# Reshaping a nanobody against the ribonuclease VapC

The surface this nanobody covers is built mostly from helices and their adjoining loops, where hydrophobic side chains mingle with threonines and arginines. It belongs to VapC, a ribonuclease from the Terrabacteria group of bacteria.

The target sequence: MTYLFDTDRAADWLNGRADARQLVTRLLPTGIAISAVSYAEIVEGILGGRDPAREEEGFQTFLRAIPVLGIDAAIARRTGELRLDLRRRGLGVNHRALDLFVAATALEHGLTLVTRNTRHYRDVPGLTLYQDA

The starting nanobody: QVQLQESGGGLVQAGGSLRLSCAASGNLSNVVLMGWYRQAPGKEREFVAGILLGGSTDYADSVKGRFTISRDNAKNTVYLQMNSLKPEDTAVYYCAVFKRNEENPLLVYNYWGQGTQVTVSS

Predicted structure:
């Protein structure tokens, strides 16, 4: 089963953290992807950072190993379904609108989401969250 | 298709050294990780050392400081230099290559060598 890295986990790897390198080495044989949401957030961080040219080079190396999953009509429909389901259960959706696109991406592709921000995803039905050992 | 041939295993006394080699051939495009894994009797196969796309290396905690992975790109060969060997390093050592599927990039092909036995006597 392939993994979907949220922005925080992808950024940890791009920033050269040793624990992120260990996680990537463990999971890459099965497969890792990122969403278009994470792509956009990483680009924002690079362009606003201290050394955009160097960070862009690292990101281009990352992209040779890690596919980016776009938002198609099926993912967009799933996001709408999630938003309606959560609203009907009395749960907030507007503060995590982009996170729900990430969740829908994971659901449509059958992926396990890897994130530190598990609070934003625990109430999403059917979503599998990666559990560190 | 990727073919992997390990060599360099054997019997060595504790404190000794061995150098494993893995010659890789075939289509090596889209390789994302090359590395060494080991399996001791009655245990699961475990990661030892790897070279990620981009050249960074990673090691299992149990071998850090004692083992060094390197690559000779001209020969498509990956090496594992094993120093200060301990009896607990006894295992079959496998070379592995992981490459991205060209048609479905969510898929990763796993290629494994036949394995080479390393035995460290006390």
């Amino acid at each position: 089963m392939t993994y979907l890295f949220d922005t925080d986990r992808a950024a940890d790897w791009l920033n050269g953290r040793a624990d992120a390198r260990q996680l990537v080495t463990r999971l890459l044989p099965t497969g890792i992807a990122i969403s278009a949401v994470s792509y956009a957030e990483i680009v924002e961080g690079i362009l606003g950072g201290r050394d955009p040219a160097r960070e862009e080079e690292g990101f281009q190396t990352f992209l040779r190993a890690i596919p980016v999953l776009g938002i198609d009509a099926a993912i967009a429909r799933r996001t709408g379904e999630l938003r309606l389901d959560l609203r009907r259960r009395g749960l907030g959706v507007n503060h995590r609108a982009l996170d729900l696109f990430v969740a829908a991406t994971a659901l449509e592709h059958g992926l396990t989401l890897v994130t530190r921000n598990t609070r934003h995803y625990r109430d999403v039905p059917g979503l599998t969250l990666y559990q560190d050992a | 298709q990727v073919q992997l041939q390990e060599s360099g295993g054997g019997l060595v006394q504790a404190g000794g050294s061995l150098r494993l080699s893995c010659a890789a051939s075939g289509n090596l495009s889209n390789v994302v990780l090359m590395g060494w894994y080991r399996q001791a009797p009655g245990k699961e196969r475990e990661f030892v050392a790897g070279i990620l796309l981009g050249g960074s290396t990673d090691y299992a905690d149990s071998v850090k400081g004692r083992f060094t992975i390197s690559r000779d790109n001209a020969k498509n060969t990956v090496y594992l230099q094993m120093n200060s060997l301990k009896p607990e390093d006894t295992a079959v050592y496998y070379c592995a290559v992981f490459k991205r599927n060209e048609e479905n990039p969510l898929l990763v092909y796993n290629y494994w060598g036949q394995g080479t036995q390393v035995t460290v006597s006390s």

All structures and binding outcomes here come from computational prediction, and none has been measured. Residues are numbered sequentially along each chain, not by an antibody scheme. Every swap is in the nanobody. Each mutant is built on the incumbent, the best design so far, and its swaps carry forward only if it takes that place.

## L53I/T57L

What do two aliphatic swaps do in CDR2? They are predicted to stabilize the complex, and this mutant becomes the incumbent. I53 keeps the old leucine's contact with the target's R64 but gives up A65. L57 retains a backbone hydrogen bond to the target's R21, which needs no particular side chain. These contacts do not explain the gain.

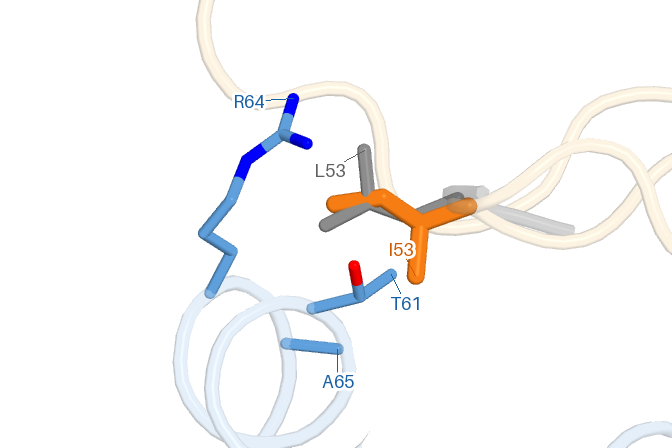
L53I beside the target's T61, R64 and A65, with the old side chain gray, the new one orange and target residues blue. Only one of the repeated predictions is pictured each time, with dashes for its possible hydrogen bonds; only those that persist from model to model count as bonds in the text.

## L33V/L107D

How does a shorter CDR1 side chain fare alongside a CDR3 aspartate? Predicted affinity is far lower, and no reliable binding pose emerges. In the incumbent, L33 rests on the target's T25 and P29, while L107 only grazes T2. Valine may lack the reach, though the new charge could also be responsible.

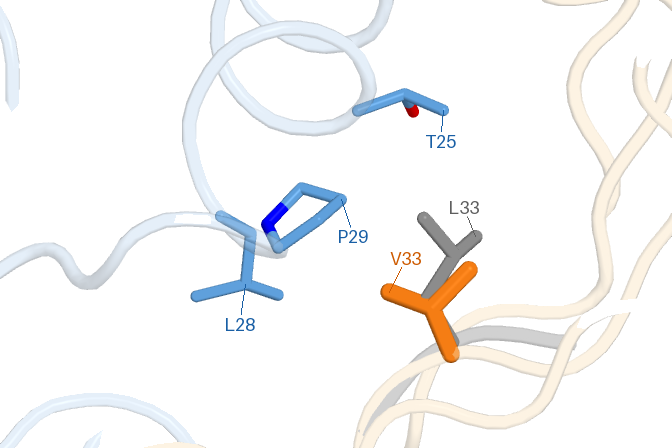
L33V with the target's T25, L28 and P29.

## F98W/V108F

Is there room for larger side chains in CDR3? The predicted effect is strongly negative, leaving the nanobody's placement uncertain. F98 and V108 both lean on the target's P29, so enlarging them together may crowd that rigid ring.

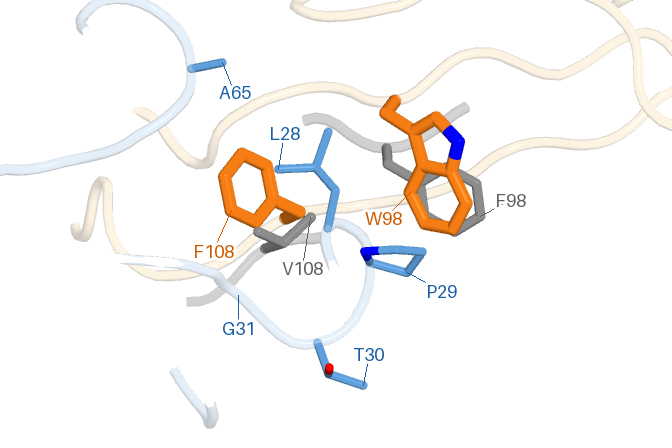
V108F and F98W near the target's L28, P29 and T30.

## L52F/I53R/N110Q

What about a ring and a positive charge in CDR2, plus a longer CDR3 amide? This mutant underperforms badly in silico and has no dependable pose. The incumbent's L52 and I53 touch the target's R21 and R64 respectively, and N110 hydrogen-bonds to the backbone of its P29. An arginine placed next to R64 could be repelled, but that swap is not tested alone.

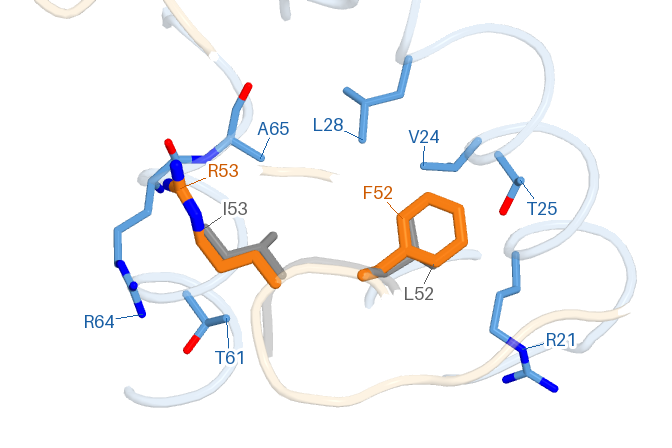
L52F and I53R, overlaid on the incumbent's pose, near the target's R21, L28 and R64.

## L57S/R100V/N110Y

Can two side chains shrink while a third turns aromatic? The combination is computed to be highly unfavorable, with no clear docking arrangement. The incumbent's R100 lies against the target's P67 and hydrogen-bonds to the backbone of L63 and R64, bonds a valine side chain cannot make. The backbone-directed bonds from L57 and N110 to the target may be disturbed too.

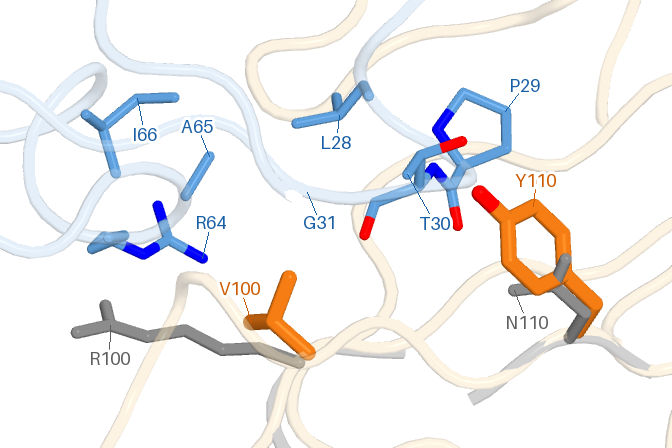
R100V and N110Y, overlaid on the incumbent's pose, near the target's P29, R64 and A65.

## L52I/L106Y

What happens when two leucines give way to isoleucine and tyrosine? Predicted affinity drops sharply, and the pose becomes unreliable. L52 normally meets the target's R21. L106, in CDR3, nestles against the target's T2 and L69 while its backbone bonds to T2, an arrangement that a bulky ring might pry apart.

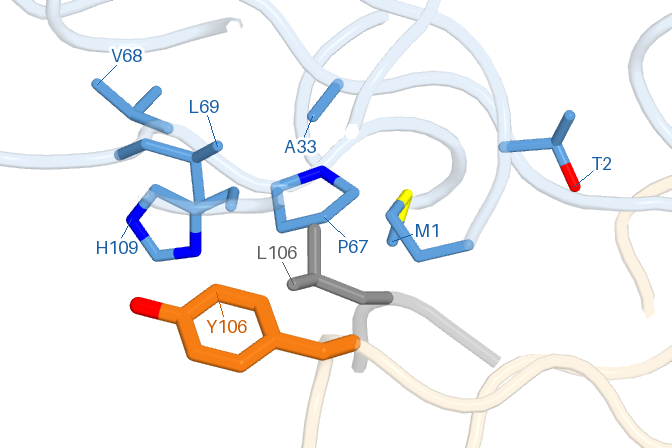
L106Y among the target's T2, L69 and H109.

## L52T/L57D/F98E

Does the interface accept three polar replacements? They are predicted to destabilize the complex severely, with no trustworthy pose. The incumbent's L52 and L57 contact the target's R21, and F98 covers P29. Acids can pair with arginine, but proline offers glutamate no charged partner, so lost hydrophobic packing is a plausible cost.

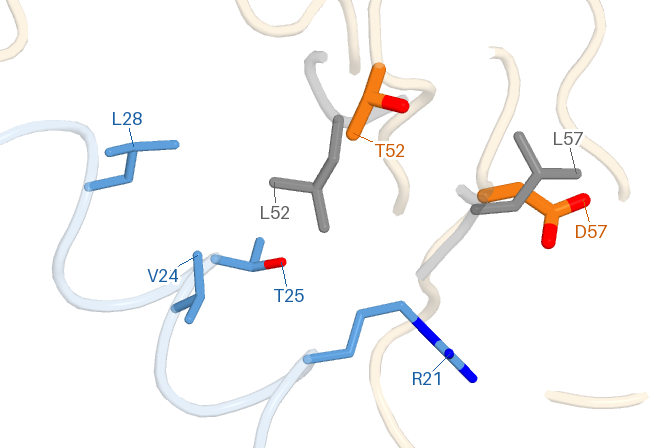
L52T and L57D, overlaid on the incumbent's pose, near the target's R21, V24 and T25.

## L33Y/D58E/R100K

How do two charge-preserving swaps do with a CDR1 tyrosine? The predicted effect is heavily negative, and the binding mode is unresolved. Beforehand, D58 in CDR2 touches the target's R21, Q22 and T25, hydrogen-bonding to the last. Tyrosine may overfill the space L33 occupies by the target's T25 and P29, and lysine may not reproduce R100's bonds to the target backbone.

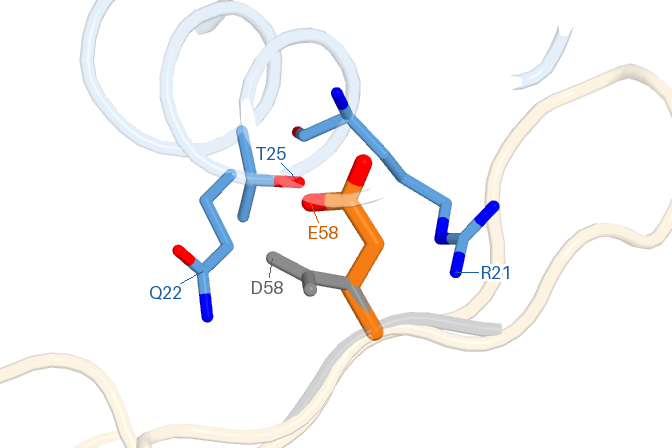
D58E, overlaid on the incumbent's pose, with the target's R21, Q22 and T25.

## S56V/E103Y/N110S

What comes of a valine in CDR2 with a tyrosine and a serine in CDR3? Predicted affinity is higher, making this the new incumbent. S56 only brushes the target's R21, whereas V56 packs against both R21 and W13. Position 103 makes no lasting contact before or after, and S110 drops the hydrogen bond to the target's P29.

The rest of CDR2 shifts too. L52 trades the target's R21 for V24 and T25, I53 leaves R64 and gains W13, and D58 lets go of Q22. Better hydrophobic coverage around W13 is a likely explanation, although no swap is isolated.

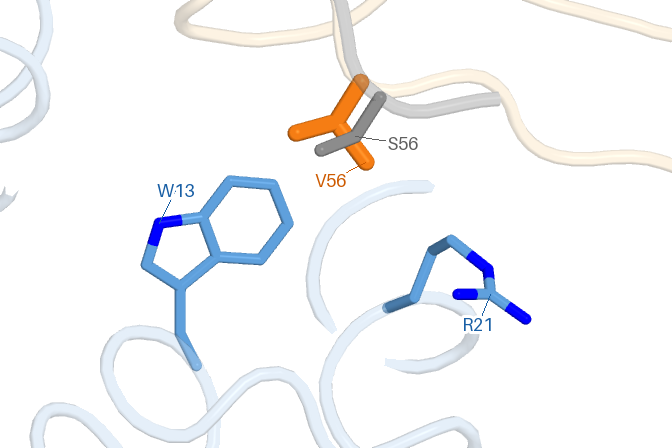
S56V with the target's W13 and R21.

## G54E/D58E

Do two glutamates suit CDR2? This pair is computed to be strongly unfavorable. E54 presses on the target's T61, which glycine hardly reaches. E58 keeps the aspartate's salt bridge to the target's R21 and touches T25, but no longer hydrogen-bonds to it. Elsewhere, I53 loses the target's F62 and R100 loses its bond to the A65 backbone. A less snug overall fit may outweigh some relief of repulsion between the nanobody's K64 and the target's R21.

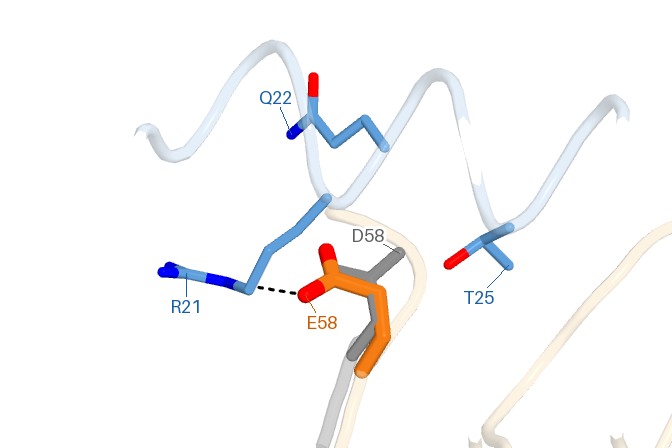
D58E beside the target's R21, Q22 and T25.

## G54E/N101D

And if that first glutamate is paired with a CDR3 aspartate? The mutant underperforms the incumbent in silico. E54 both touches and hydrogen-bonds to the target's T61, and the nanobody's K64 again parts from the target's R21. Position 101 has no persistent contact either way. The contacts leave this loss unexplained.

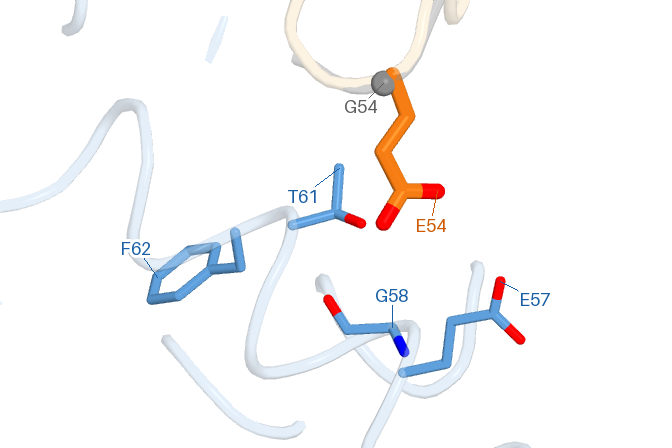
G54E near the target's E57, G58, T61 and F62.

## F98S/P105I/V108L

How does CDR3 take to losing two rings and lengthening a valine? Predicted affinity is much lower, with no settled pose. In the incumbent, F98 and V108 cover the target's P29, V108 also reaches T30, and P105 sits on P67. Serine removes much of that nonpolar cover, and replacing proline may loosen the loop.

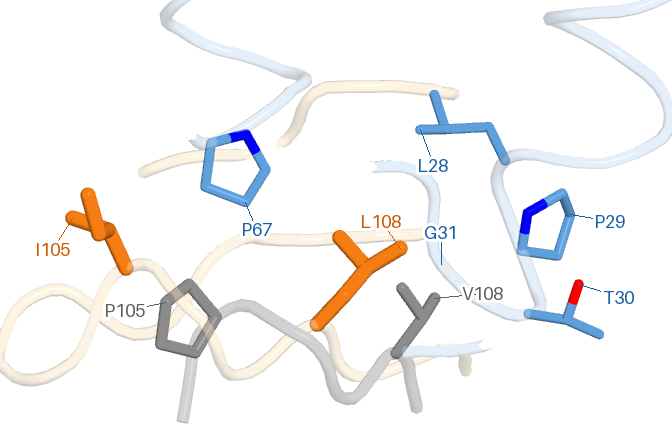
V108L and P105I near the target's P29, T30 and P67.

## L52I/I53Q/F98L

What does a CDR2 glutamine do alongside two hydrophobic substitutions? The trio is predicted to destabilize the complex greatly, and its geometry is uncertain. By now I53 is surrounded by the target's W13, L28, T61, F62, A65 and I66, a largely greasy pocket that probably suits an amide poorly. The swaps also alter L52's fit against the target's W13, V24 and T25, and F98's against P29.

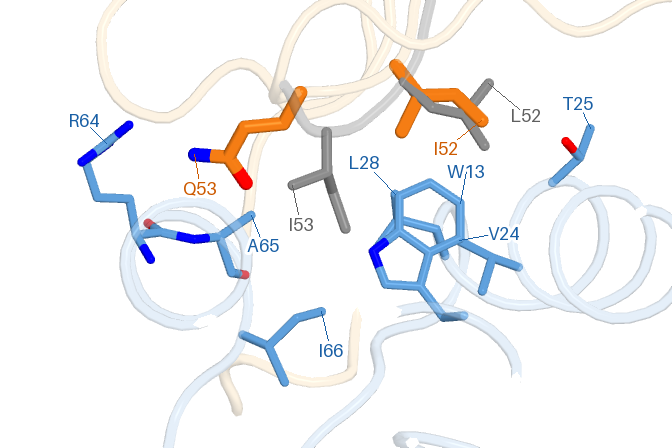
I53Q and L52I, overlaid on the incumbent's pose, among the target's W13, L28, A65 and I66.

## L52F/I53V/R100L

Would three nonpolar replacements serve? The result is computed to be very unfavorable. F52 keeps the target's W13 and V24 and spreads onto L28 and A65, while V53 leaves the pocket and touches only R64. The larger ring may be displacing its smaller neighbor. L100 retains the target's A65 but loses P67 and the arginine's backbone bonds. D58 gains the target's Q22 but forfeits its salt bridge to R21.

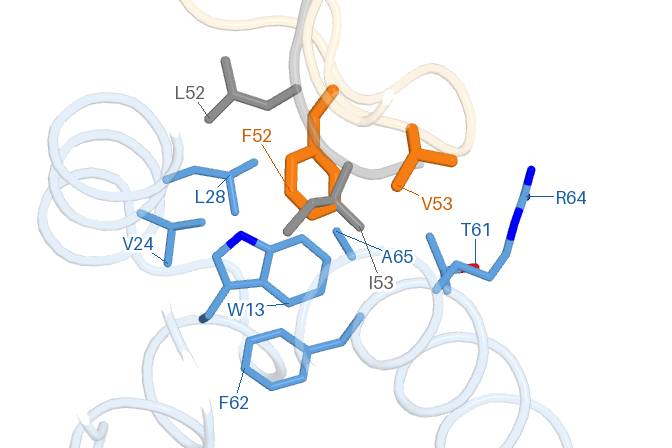
I53V and L52F with the target's W13, V24, L28, R64 and A65.

## L33F/L57F/P105V/L106V

What follows from two phenylalanines and two valines spread across the loops? This mutant underperforms by a wide margin in silico, without a credible pose. The incumbent's L33 fits against the target's L28 and P29, and L57 skims R21. P105 and L106 hold CDR3 against the target's P67, L69 and T2. Every replacement is still hydrophobic, which suggests that shape matters as well.

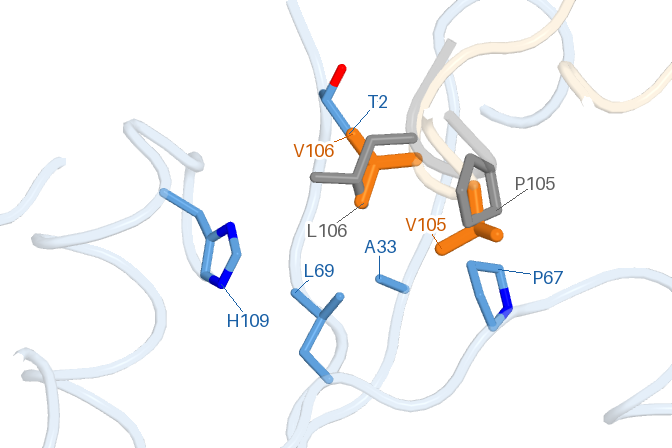
L106V and P105V near the target's T2, P67 and L69.

## L52V/L57K

How does CDR2 respond to a valine and a lysine? The predicted effect is large and negative. L52 packs against the target's W13, V24 and T25, but V52 makes only glancing contact with T25 and L28. K57, like the leucine, hardly touches the target's R21, though it brings a like charge nearby. Thinner packing and repulsion may combine here, despite D58 gaining contacts with the target's Q22 and T25.

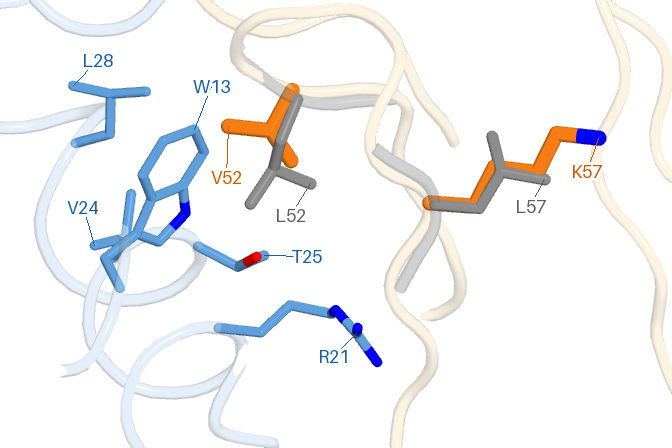
L52V and L57K near the target's W13, R21, V24 and T25.

## L52V/G54E/G55T/D58E

What if the valine joins both glutamates and a threonine? This set is computed to be favorable and becomes the incumbent. V52 gives up the target's W13 and V24 but packs on T25. E54 rests on the target's T61 and now forms a salt bridge with R64. E58 keeps the bridge to the target's R21 without the T25 hydrogen bond, and the nanobody's K64 moves clear of R21.

Three of these swaps appear in earlier mutants with lower predicted affinity, so context matters. T55 has no stable target contact, but it or the smaller V52 may reshape the loop so that both glutamates meet arginines.

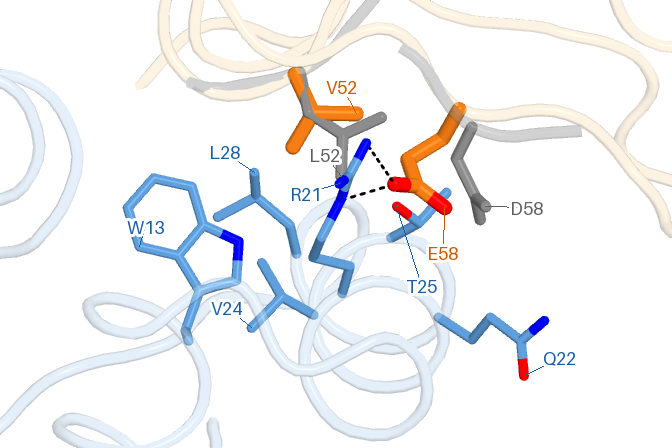
L52V and D58E with the target's R21, V24 and T25.

## V32Y/L33D/R100F

Can CDR1 take a tyrosine and an aspartate while CDR3 takes a phenylalanine? Predicted affinity falls steeply, and no convincing pose remains. The incumbent's V32 sits on the target's L28 and A65, L33 on T25 and P29, and R100 on A65 and P67. Two new rings could collide near A65, and aspartate would put a charge on a mostly nonpolar patch.

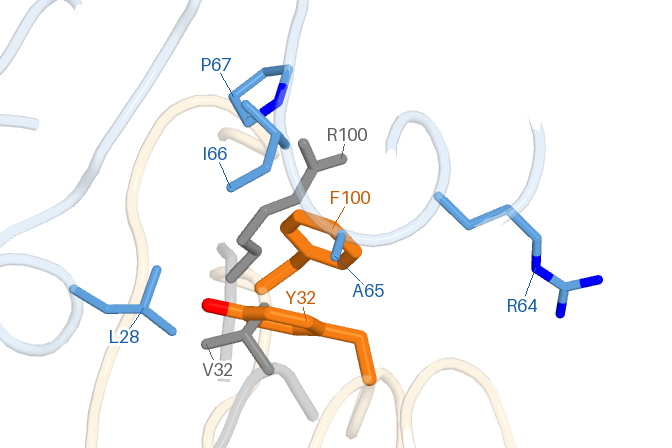
R100F and V32Y near the target's L28, A65 and P67.

## What this VapC surface asks of a binder

The best design combines L53I/T57L, S56V/E103Y/N110S and L52V/G54E/G55T/D58E. It far outperforms the starting nanobody in silico, and its interface is predicted with confidence.

Its sequence: QVQLQESGGGLVQAGGSLRLSCAASGNLSNVVLMGWYRQAPGKEREFVAGIVIETVLEYADSVKGRFTISRDNAKNTVYLQMNSLKPEDTAVYYCAVFKRNEYNPLLVYSYWGQGTQVTVSS

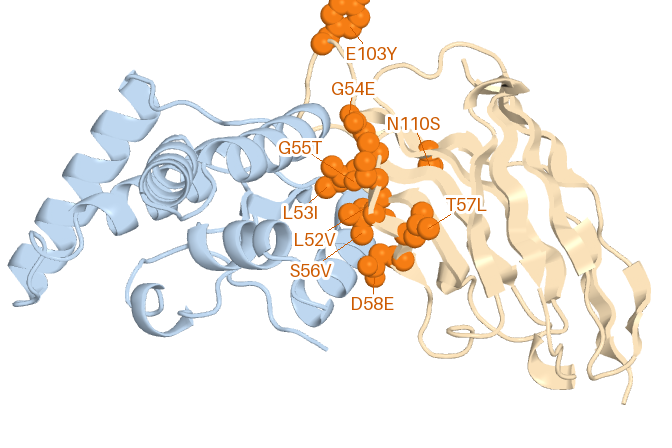
The final complex, with the target pale blue, the nanobody pale orange and side chains that differ from the start as orange spheres.

The predictions favor a hydrophobic center made of modestly sized side chains. In CDR2, I53 fills the pocket around the target's W13, L28, F62 and I66, V56 covers W13 and R21, and V52 joins the framework's F47 on T25. Beside this center, E54 and E58 pair with the target's R64 and R21, a combination favored only when V52 and T55 come with it.

Elsewhere, the predictions favor keeping the original residues. The nanobody's V32, L33, F98 and V108 cover the target's L28, P29 and T30. R100 and P105 lie on the target's P67, and L106 packs against L69 and H109 while bonding to T2 through its backbone.

Every mutant that alters those seven positions is predicted to do far worse, as is every one with a polar residue at 53, an aromatic at 52 or a new positive charge in CDR2. These are the changes to avoid, with the caveat that each is tested only in company with other swaps.